Client: My target is YoeB, a bacterial endoribonuclease. What is the site like?

Consultant: It spans several strands, the neighbouring loops and a bit of helix, mixing hydrophobic and charged side chains.

Client: Here is the target: MRLVFEDQGWEDYTSWLKNDRKMLARINRLIEDVKRDPFTGIGKPEPLKYHLPGVWSRRIDDEHRLVYLVTDKEVVILAARYHY

And here is my starting minibinder, 93 residues long: SLEAARAELRRRVRAIVAEFEAAKAALEARIAGLSKRERNRARFELAHEYFQRIVRAQEELGVMIDPRELVRLRGAHNLLAGGPLLSERERNQ

Computed backbone of the complex, before any changes:
């Protein structure tokens, strides 16, 4: 399954590069597991089924979430950081 | 028409996201003295409230926002990251 970043998802992902290698490593593990199976795995995957069909979430930690859209051919990263 | 409903949904969602961003700024000032856990809960509760407004607009107009369009709006990423997930956990607890 192809991995795609929407601009916000890429901005979030790259925002971790400067100051938080541990967080980036966690996000990379989540993305690898999403590519393996978008619907089960680490981070307590949950669908937003009633509100935004095809959109799923996994916990990065208690504060941040990886939000992604699953299509036939792609996983699209929509967000990877909560911004205060 | 379907075109008109989708255009109206986009207008309402833009307004909801803008209001959320303003409310979030005000919230941050109010919660600065709280614990990290309490601050996170307050942030997610606010995001949940505004996400539910988007859900209602979708129901009223009979159309759904494209999540790729939604995330392009400044501030919408916080709604996606926080709002639906708190609701799911609360219902499952």
């Amino acid at each position: 399954m192809r991995l795609v970043f929407e601009d916000q998802g890429w901005e979030d992902y790259t925002s971790w590069l400067k100051n938080d290698r541990k967080m980036l490593a966690r996000i990379n593990r989540l993305i690898e597991d999403v590519k393996r199976d978008p619907f089960t795995g680490i981070g307590k995957p949950e669908p937003l089924k009633y509100h935004l069909p095809g959109v799923w979430s996994r916990r990065i930690d208690d504060e941040h979430r990886l939000v992604y859209l699953v299509t036939d051919k792609e996983v699209v990263i929509l967000a990877a950081r909560y911004h205060y | 028409s379907l075109e008109a409903a989708r255009a109206e949904l986009r207008r309402r969602v833009r307004a909801i996201v803008a209001e959320f961003e303003a409310a979030k700024a005000a919230l941050e000032a109010r919660i600065a003295g709280l614990s990290k856990r309490e601050r996170n809960r307050a942030r997610f509760e606010l995001a949940h409230e505004y996400f539910q407004r988007i859900v209602r607009a979708q129901e009223e107009l009979g159309v759904m926002i494209d999540p790729r369009e939604l995330v392009r709006l400044r501030g919408a990423h916080n709604l996606l990251a926080g709002g639906p997930l708190l609701s799911e956990r609360e219902r499952n607890q």

Consultant: All the structures and binding effects we discuss come from computation, not measurement. Each variant builds on the baseline, meaning the best design so far.

Client: What does the swap P84A do?

Consultant: Pro84, in binder helix 4, has no steady target contact. With alanine, predicted binding is stronger, and this becomes the baseline. Ala84 only grazes target Leu48 and Ser57, so the benefit may come from relieving the helix of a proline.

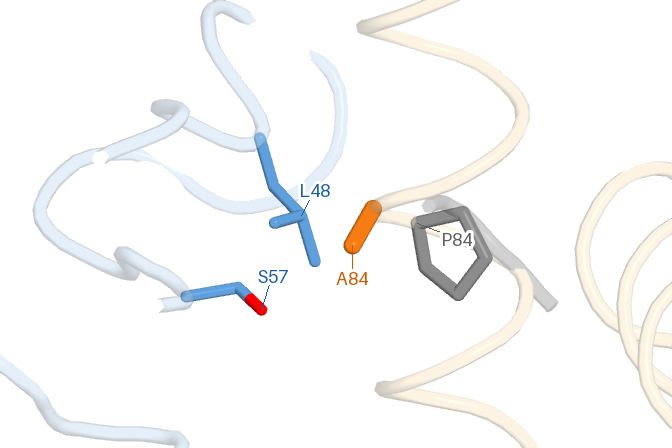
P84A near target Leu48 and Ser57, with the old side chain gray, the new one orange and target residues blue. Only one of the repeated predictions is pictured each time, with dashes for its possible hydrogen bonds; some don't hold up in repeat predictions, and the text doesn't count them.

Client: And N78D, in the same helix?

Consultant: Asn78 rests against target Tyr82 and His83 and hydrogen-bonds to the latter's backbone. Predicted binding is weaker, so asparagine stays. Aspartate keeps those contacts, which leaves the result unexplained, though burying a charge may be costly.

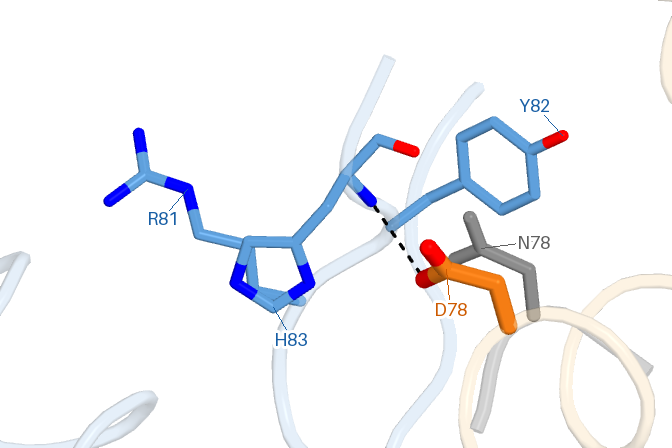
N78D beside target Arg81, Tyr82 and His83.

Client: What about K24I?

Consultant: Lys24, in helix 1, hydrogen-bonds to the backbone of target His83. The swap gives stronger predicted binding and is kept. Ile24 loses that bond and merely brushes target Tyr82, so the contacts don't explain the gain.

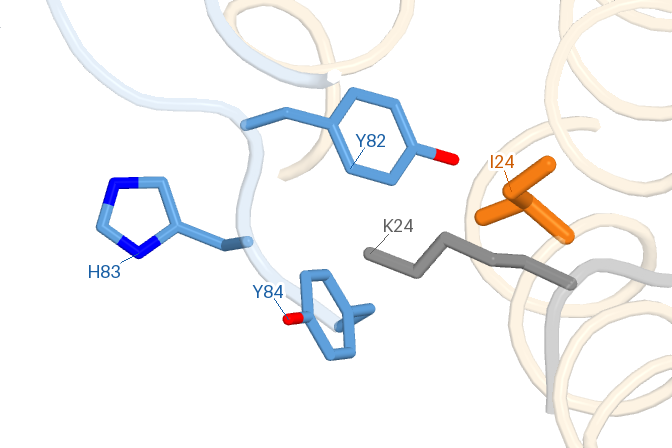
K24I with target Tyr82, His83 and Tyr84.

Client: How does S87Q fare?

Consultant: Ser87, in a binder loop, lightly touches target Glu46. Predicted binding is much weaker, and serine stays. Glutamine hydrogen-bonds to target Glu46 and the Pro47 backbone and meets Leu48, but binder Ala84 loses its backbone bond to target Arg65. Fitting the longer side chain may displace its neighbours.

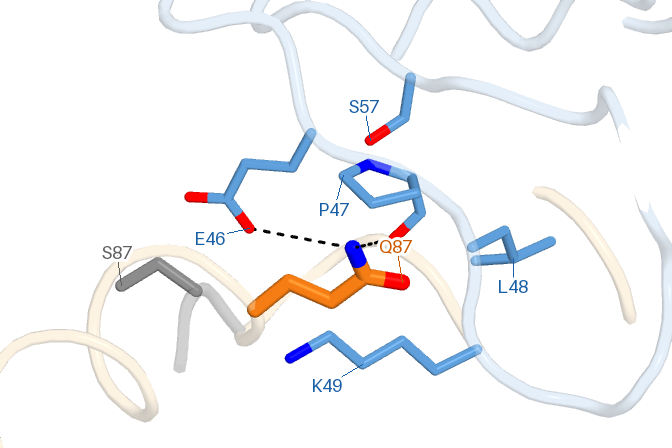
S87Q among target Glu46, Pro47, Leu48 and Lys49.

Client: What happens with V71A?

Consultant: Val71, in helix 3, lies against target Glu6, Gln8 and Leu78. Alanine makes predicted binding stronger and joins the baseline. It touches only Leu78 of those three, while binder Pro67 gains contact with target Leu69. A smaller side chain may let the helix settle against the strands.

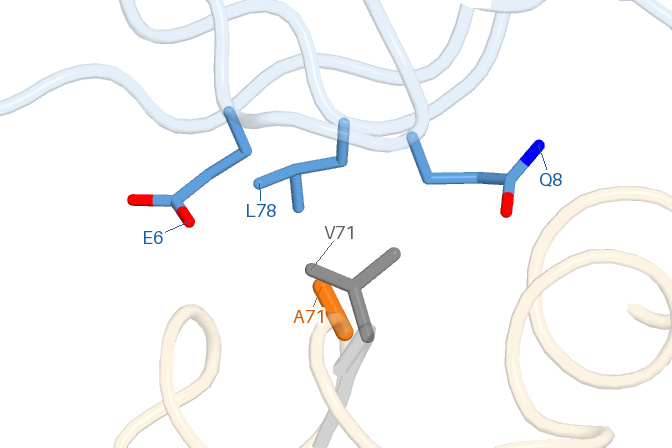
V71A facing target Glu6, Gln8 and Leu78.

Client: Suppose M64R, R68D, N78D and L80F come together?

Consultant: On the target, Met64 touches His51 and Pro53; Arg68 forms salt bridges with Glu6 and Glu74; Asn78 meets Tyr82 and His83; and Leu80 skims Leu48, Val67 and Leu78. Predicted binding is far weaker, so none is kept. No reliable pose emerges. Aspartate facing two glutamates is a plausible cause, but no swap is isolated.

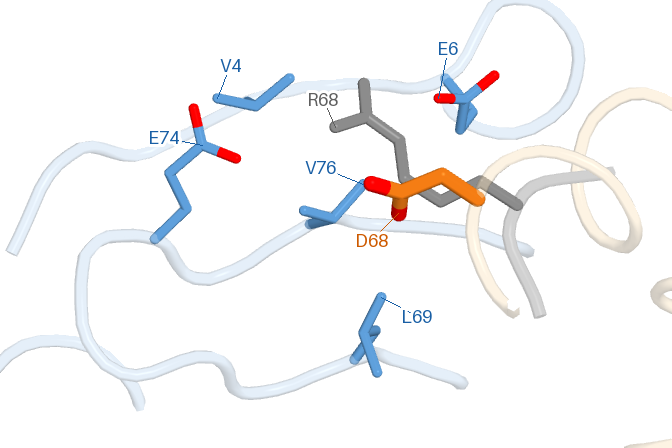
R68D, with the variant laid onto the earlier pose, near target Glu6, Leu69, Glu74 and Val76.

Client: Does S87Q behave differently with Ala71 in the binder?

Consultant: Ser87 still just reaches target Glu46. Again predicted binding is much weaker, and the baseline stands. Glutamine makes the same contacts as before, and salt bridges form nearby, but binder helix 2 loses contacts with target Leu48, His51 and Tyr84. The local gains seem to cost packing elsewhere.

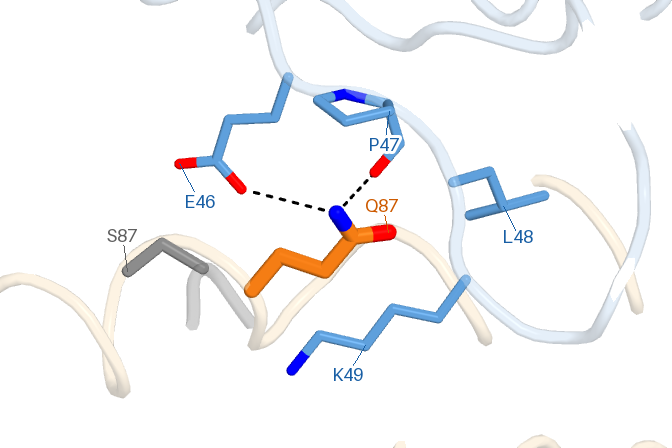
S87Q beside target Glu46, Pro47, Leu48 and Lys49.

Client: What of I24K, F51M, H77P and L85G together?

Consultant: Ile24 brushes target Tyr82, and Phe51, in helix 2, sits against target Leu48, Tyr50 and Leu52. In helix 4, His77 meets target Gln8 and His83, and Leu85 meets target Glu63, Arg65 and Tyr82. This variant has stronger predicted binding, and all four swaps carry forward.

On the target, Lys24 regains the His83 backbone bond, Met51 touches Tyr50, Pro77 touches Gln8, and Gly85 keeps a backbone bond to Arg65. Less bulk may improve the fit, but no single swap can take the credit, including the return to lysine.

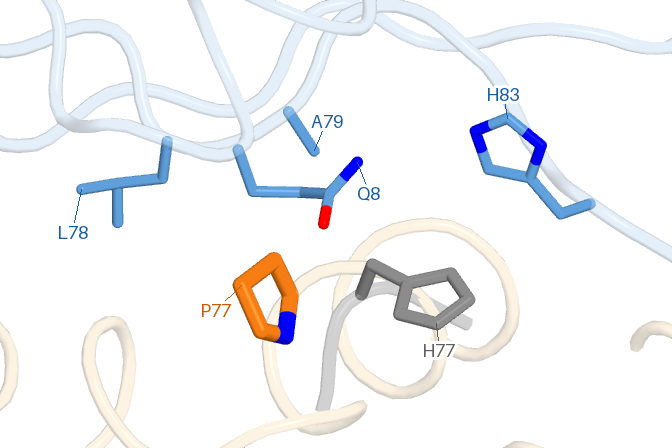
H77P with target Gln8, Leu78, Ala79 and His83.

Client: How about V55W?

Consultant: Val55, in helix 2, nestles against target Tyr50 and His51. Predicted binding becomes far weaker, so valine stays. The complex cannot be modelled with confidence; tryptophan is probably too large for the space.

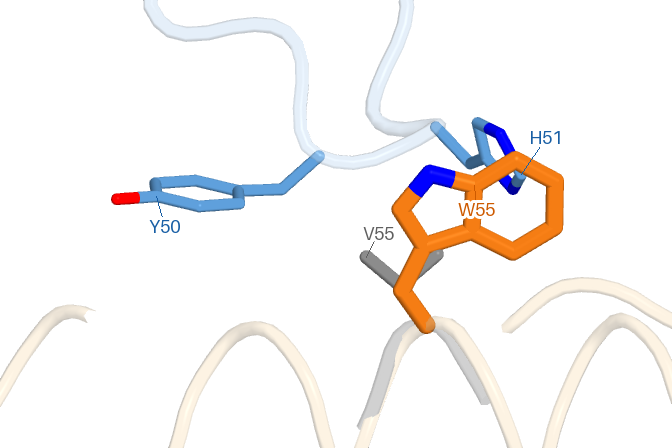
V55W, with the variant laid onto the earlier pose, by target Tyr50 and His51.

Client: And R68M?

Consultant: Arg68, in helix 3, pairs with target Glu6 and Glu74 while lying across Leu69 and Val76. Methionine gives much weaker predicted binding and is dropped. The pose is uncertain, but methionine offers a long hydrophobic chain without the charge, suggesting that the salt bridges matter.

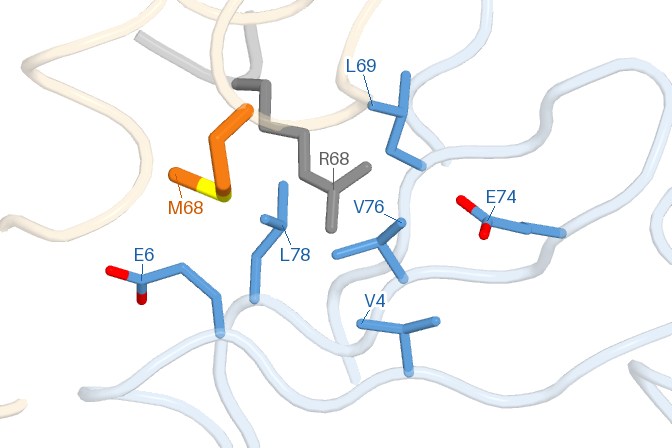
R68M near target Glu6, Leu69, Glu74 and Val76.

Client: What does R43F do?

Consultant: Arg43, in helix 2, leans on target Tyr82 and Tyr84. Predicted binding is far weaker, and arginine remains. The binder shifts, with Phe43 meeting target Pro47 and binder Lys24 losing its hold on target His83. Arginine's flexible, charged side chain may suit those tyrosine rings better than a rigid phenyl group.

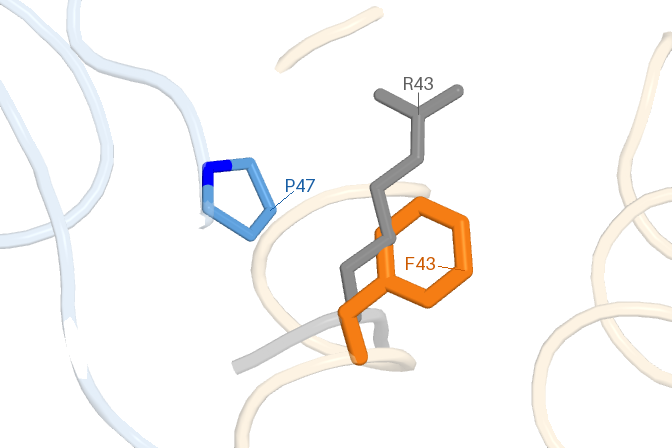
R43F by target Pro47, with the old binder laid onto the new pose.

Client: How does S87Q do on the present baseline?

Consultant: Ser87 again has only a glancing contact with target Glu46. The swap leaves predicted binding weaker and is not kept. Glutamine bonds to the backbone of target Pro47 and Lys49, but binder Ala84 and Gly85 lose their backbone bonds to target Arg65, apparently a poor trade.

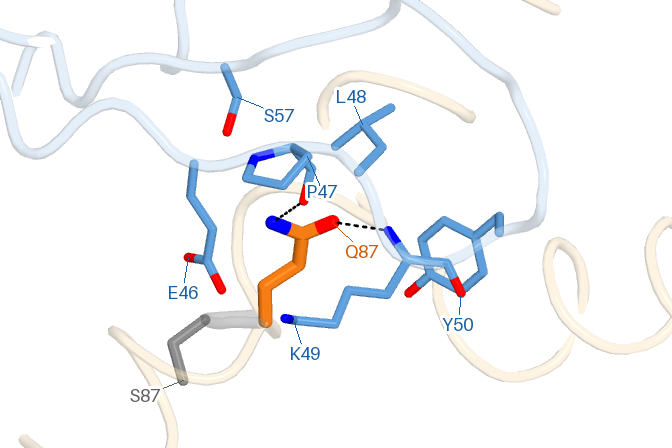
S87Q with target Glu46, Pro47, Leu48, Lys49 and Tyr50.

Client: And combining F44Y, G85A, S87Q and E88D?

Consultant: On the target, Phe44 touches Glu63, Gly85 bonds to Arg65, and Ser87 grazes Glu46. Binder Glu88, in helix 5, touches target Pro47 and pairs with Lys49. Predicted binding is weaker, so the baseline holds.

Tyr44 bonds to the target's Glu63 backbone, Ala85 touches target Arg65, and Gln87 again engages the target's Glu46 loop. Asp88 pairs with target Arg59 and Arg65 instead. Binder helix 1 loses packing, which may outweigh these gains, though the blame can't be assigned to one swap.

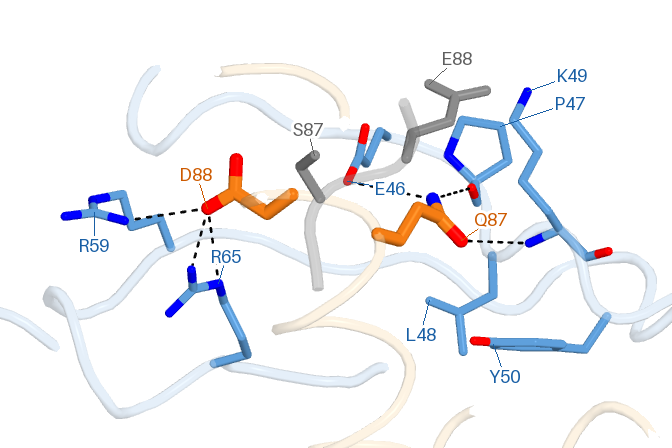
E88D and S87Q near target Glu46, Lys49, Arg59 and Arg65, with the old binder laid onto the new pose.

Client: What about M51Y?

Consultant: Met51 rests on target Tyr50. With tyrosine, predicted binding is much weaker, and methionine stays. There is no dependable pose. Earlier baselines accommodate phenylalanine here, so the trouble may be the added hydroxyl or the changed surroundings.

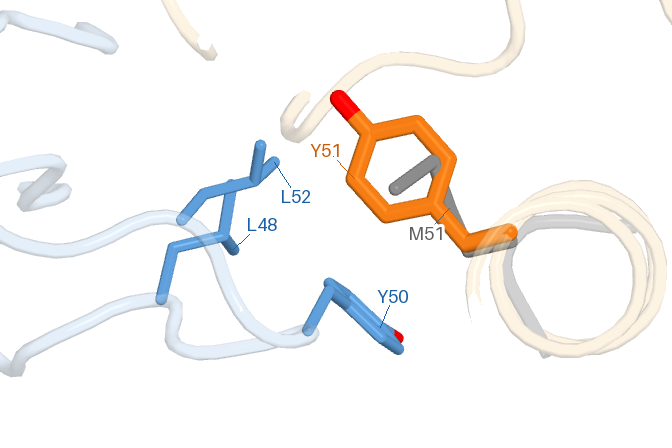
M51Y, with the variant laid onto the earlier pose, near target Leu48, Tyr50 and Leu52.

Client: How does G83A turn out?

Consultant: Gly83, in helix 4, skims target Leu48 and Tyr50. Predicted binding is essentially unchanged, so the baseline keeps glycine. Alanine sits against target Tyr50, but binder Lys36 loses its salt bridge to target Glu63. Gains and losses may cancel.

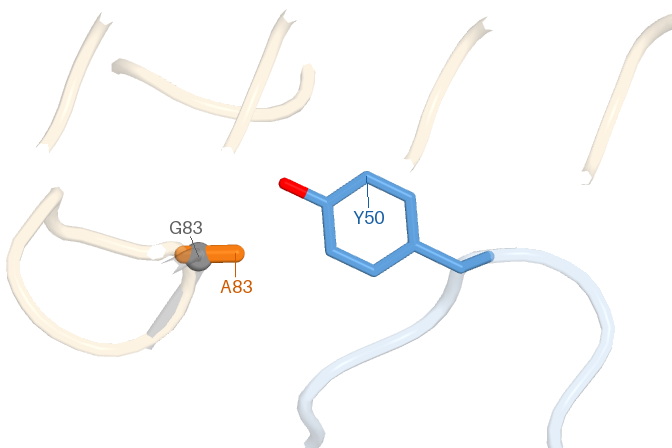
G83A beside target Tyr50.

Client: What if F44Y, M51G, P67A and N78D are combined?

Consultant: On the target, Phe44 meets Glu63; Met51 meets Tyr50; Pro67 covers Leu52, Val55 and Leu69; and Asn78 holds Tyr82 and His83. Far weaker predicted binding rules the set out. No trustworthy pose results. Trimming two hydrophobic contacts may compound the cost of Asp78, but their shares are unknown.

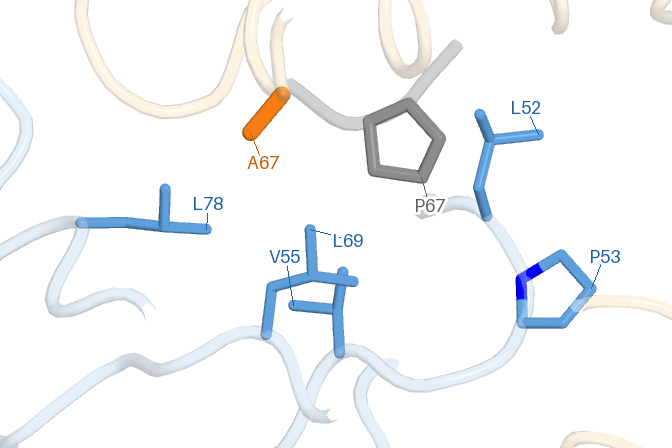
P67A among target Leu52, Pro53, Val55 and Leu69.

Client: And G85Y?

Consultant: Gly85 bonds through its backbone to target Arg65. Predicted binding is weaker, so glycine stays. Tyrosine hardly reaches target Asp62 and Arg65, and the bond disappears. Leucine here keeps that bond in earlier designs, so the ring's shape may matter more than size alone.

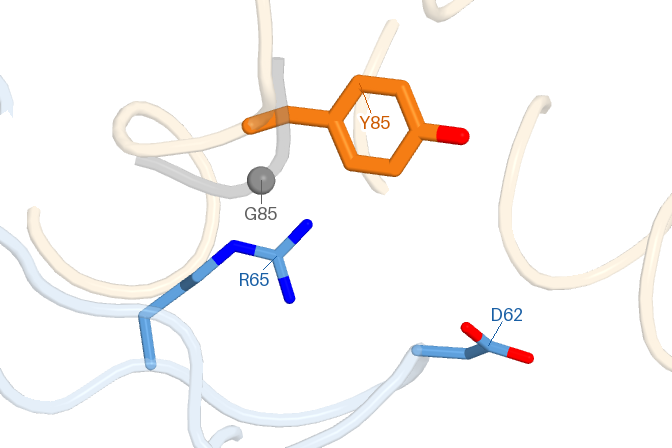
G85Y near target Asp62 and Arg65.

Client: What does A71V do?

Consultant: Ala71 sits against target Leu78. Restoring valine makes predicted binding much weaker, and alanine stays. The binder can no longer be placed reliably. This agrees with the earlier preference for alanine, although the starting design accommodates valine; the intervening swaps may leave less room.

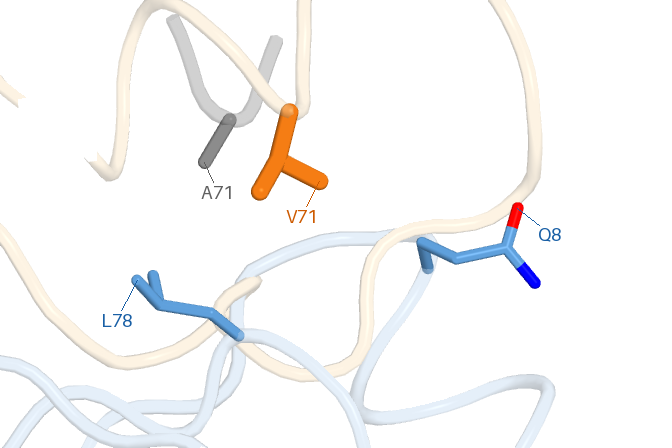
A71V, with the variant laid onto the earlier pose, by target Gln8 and Leu78.

Client: Which design is best overall?

Consultant: The current baseline, which carries F51M, V71A, H77P, P84A and L85G, with Lys24 back as it began. Its predicted binding is far stronger than the starting design's, and its interface is modelled with confidence.

Its sequence is: SLEAARAELRRRVRAIVAEFEAAKAALEARIAGLSKRERNRARFELAHEYMQRIVRAQEELGVMIDPRELARLRGAPNLLAGGAGLSERERNQ

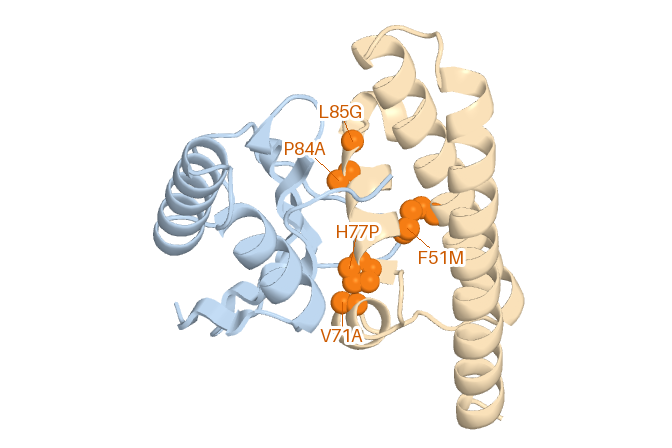
The whole final complex, with the target pale blue, the binder pale orange and side chains that differ from the start as orange spheres.

Client: So what does this target want from a binder?

Consultant: Over the strands, the predictions favor a positive charge at binder position 68, pairing with target Glu6 and Glu74, and a small alanine at 71 against target Leu78. Binder Pro67 covers the hydrophobic patch alongside.

At the target's Tyr82 to Tyr84 loop, they favor binder Arg43 on the rings and neutral Asn78 at the backbone. Around target Tyr50, modest hydrophobic side chains such as binder Met51 and Val55 fit. Binder Ala84 and Gly85 offer backbone bonds to target Arg65, although Gly85, Met51 and Pro77 earn their place only as a group.

In the binder, the predictions argue against tryptophan at 55, tyrosine at 51 or 85, valine at 71, aspartate at 78, and giving up Arg43 or Arg68. They also disfavor glutamine at 87, whose extra hydrogen bonds repeatedly come with lost contacts elsewhere.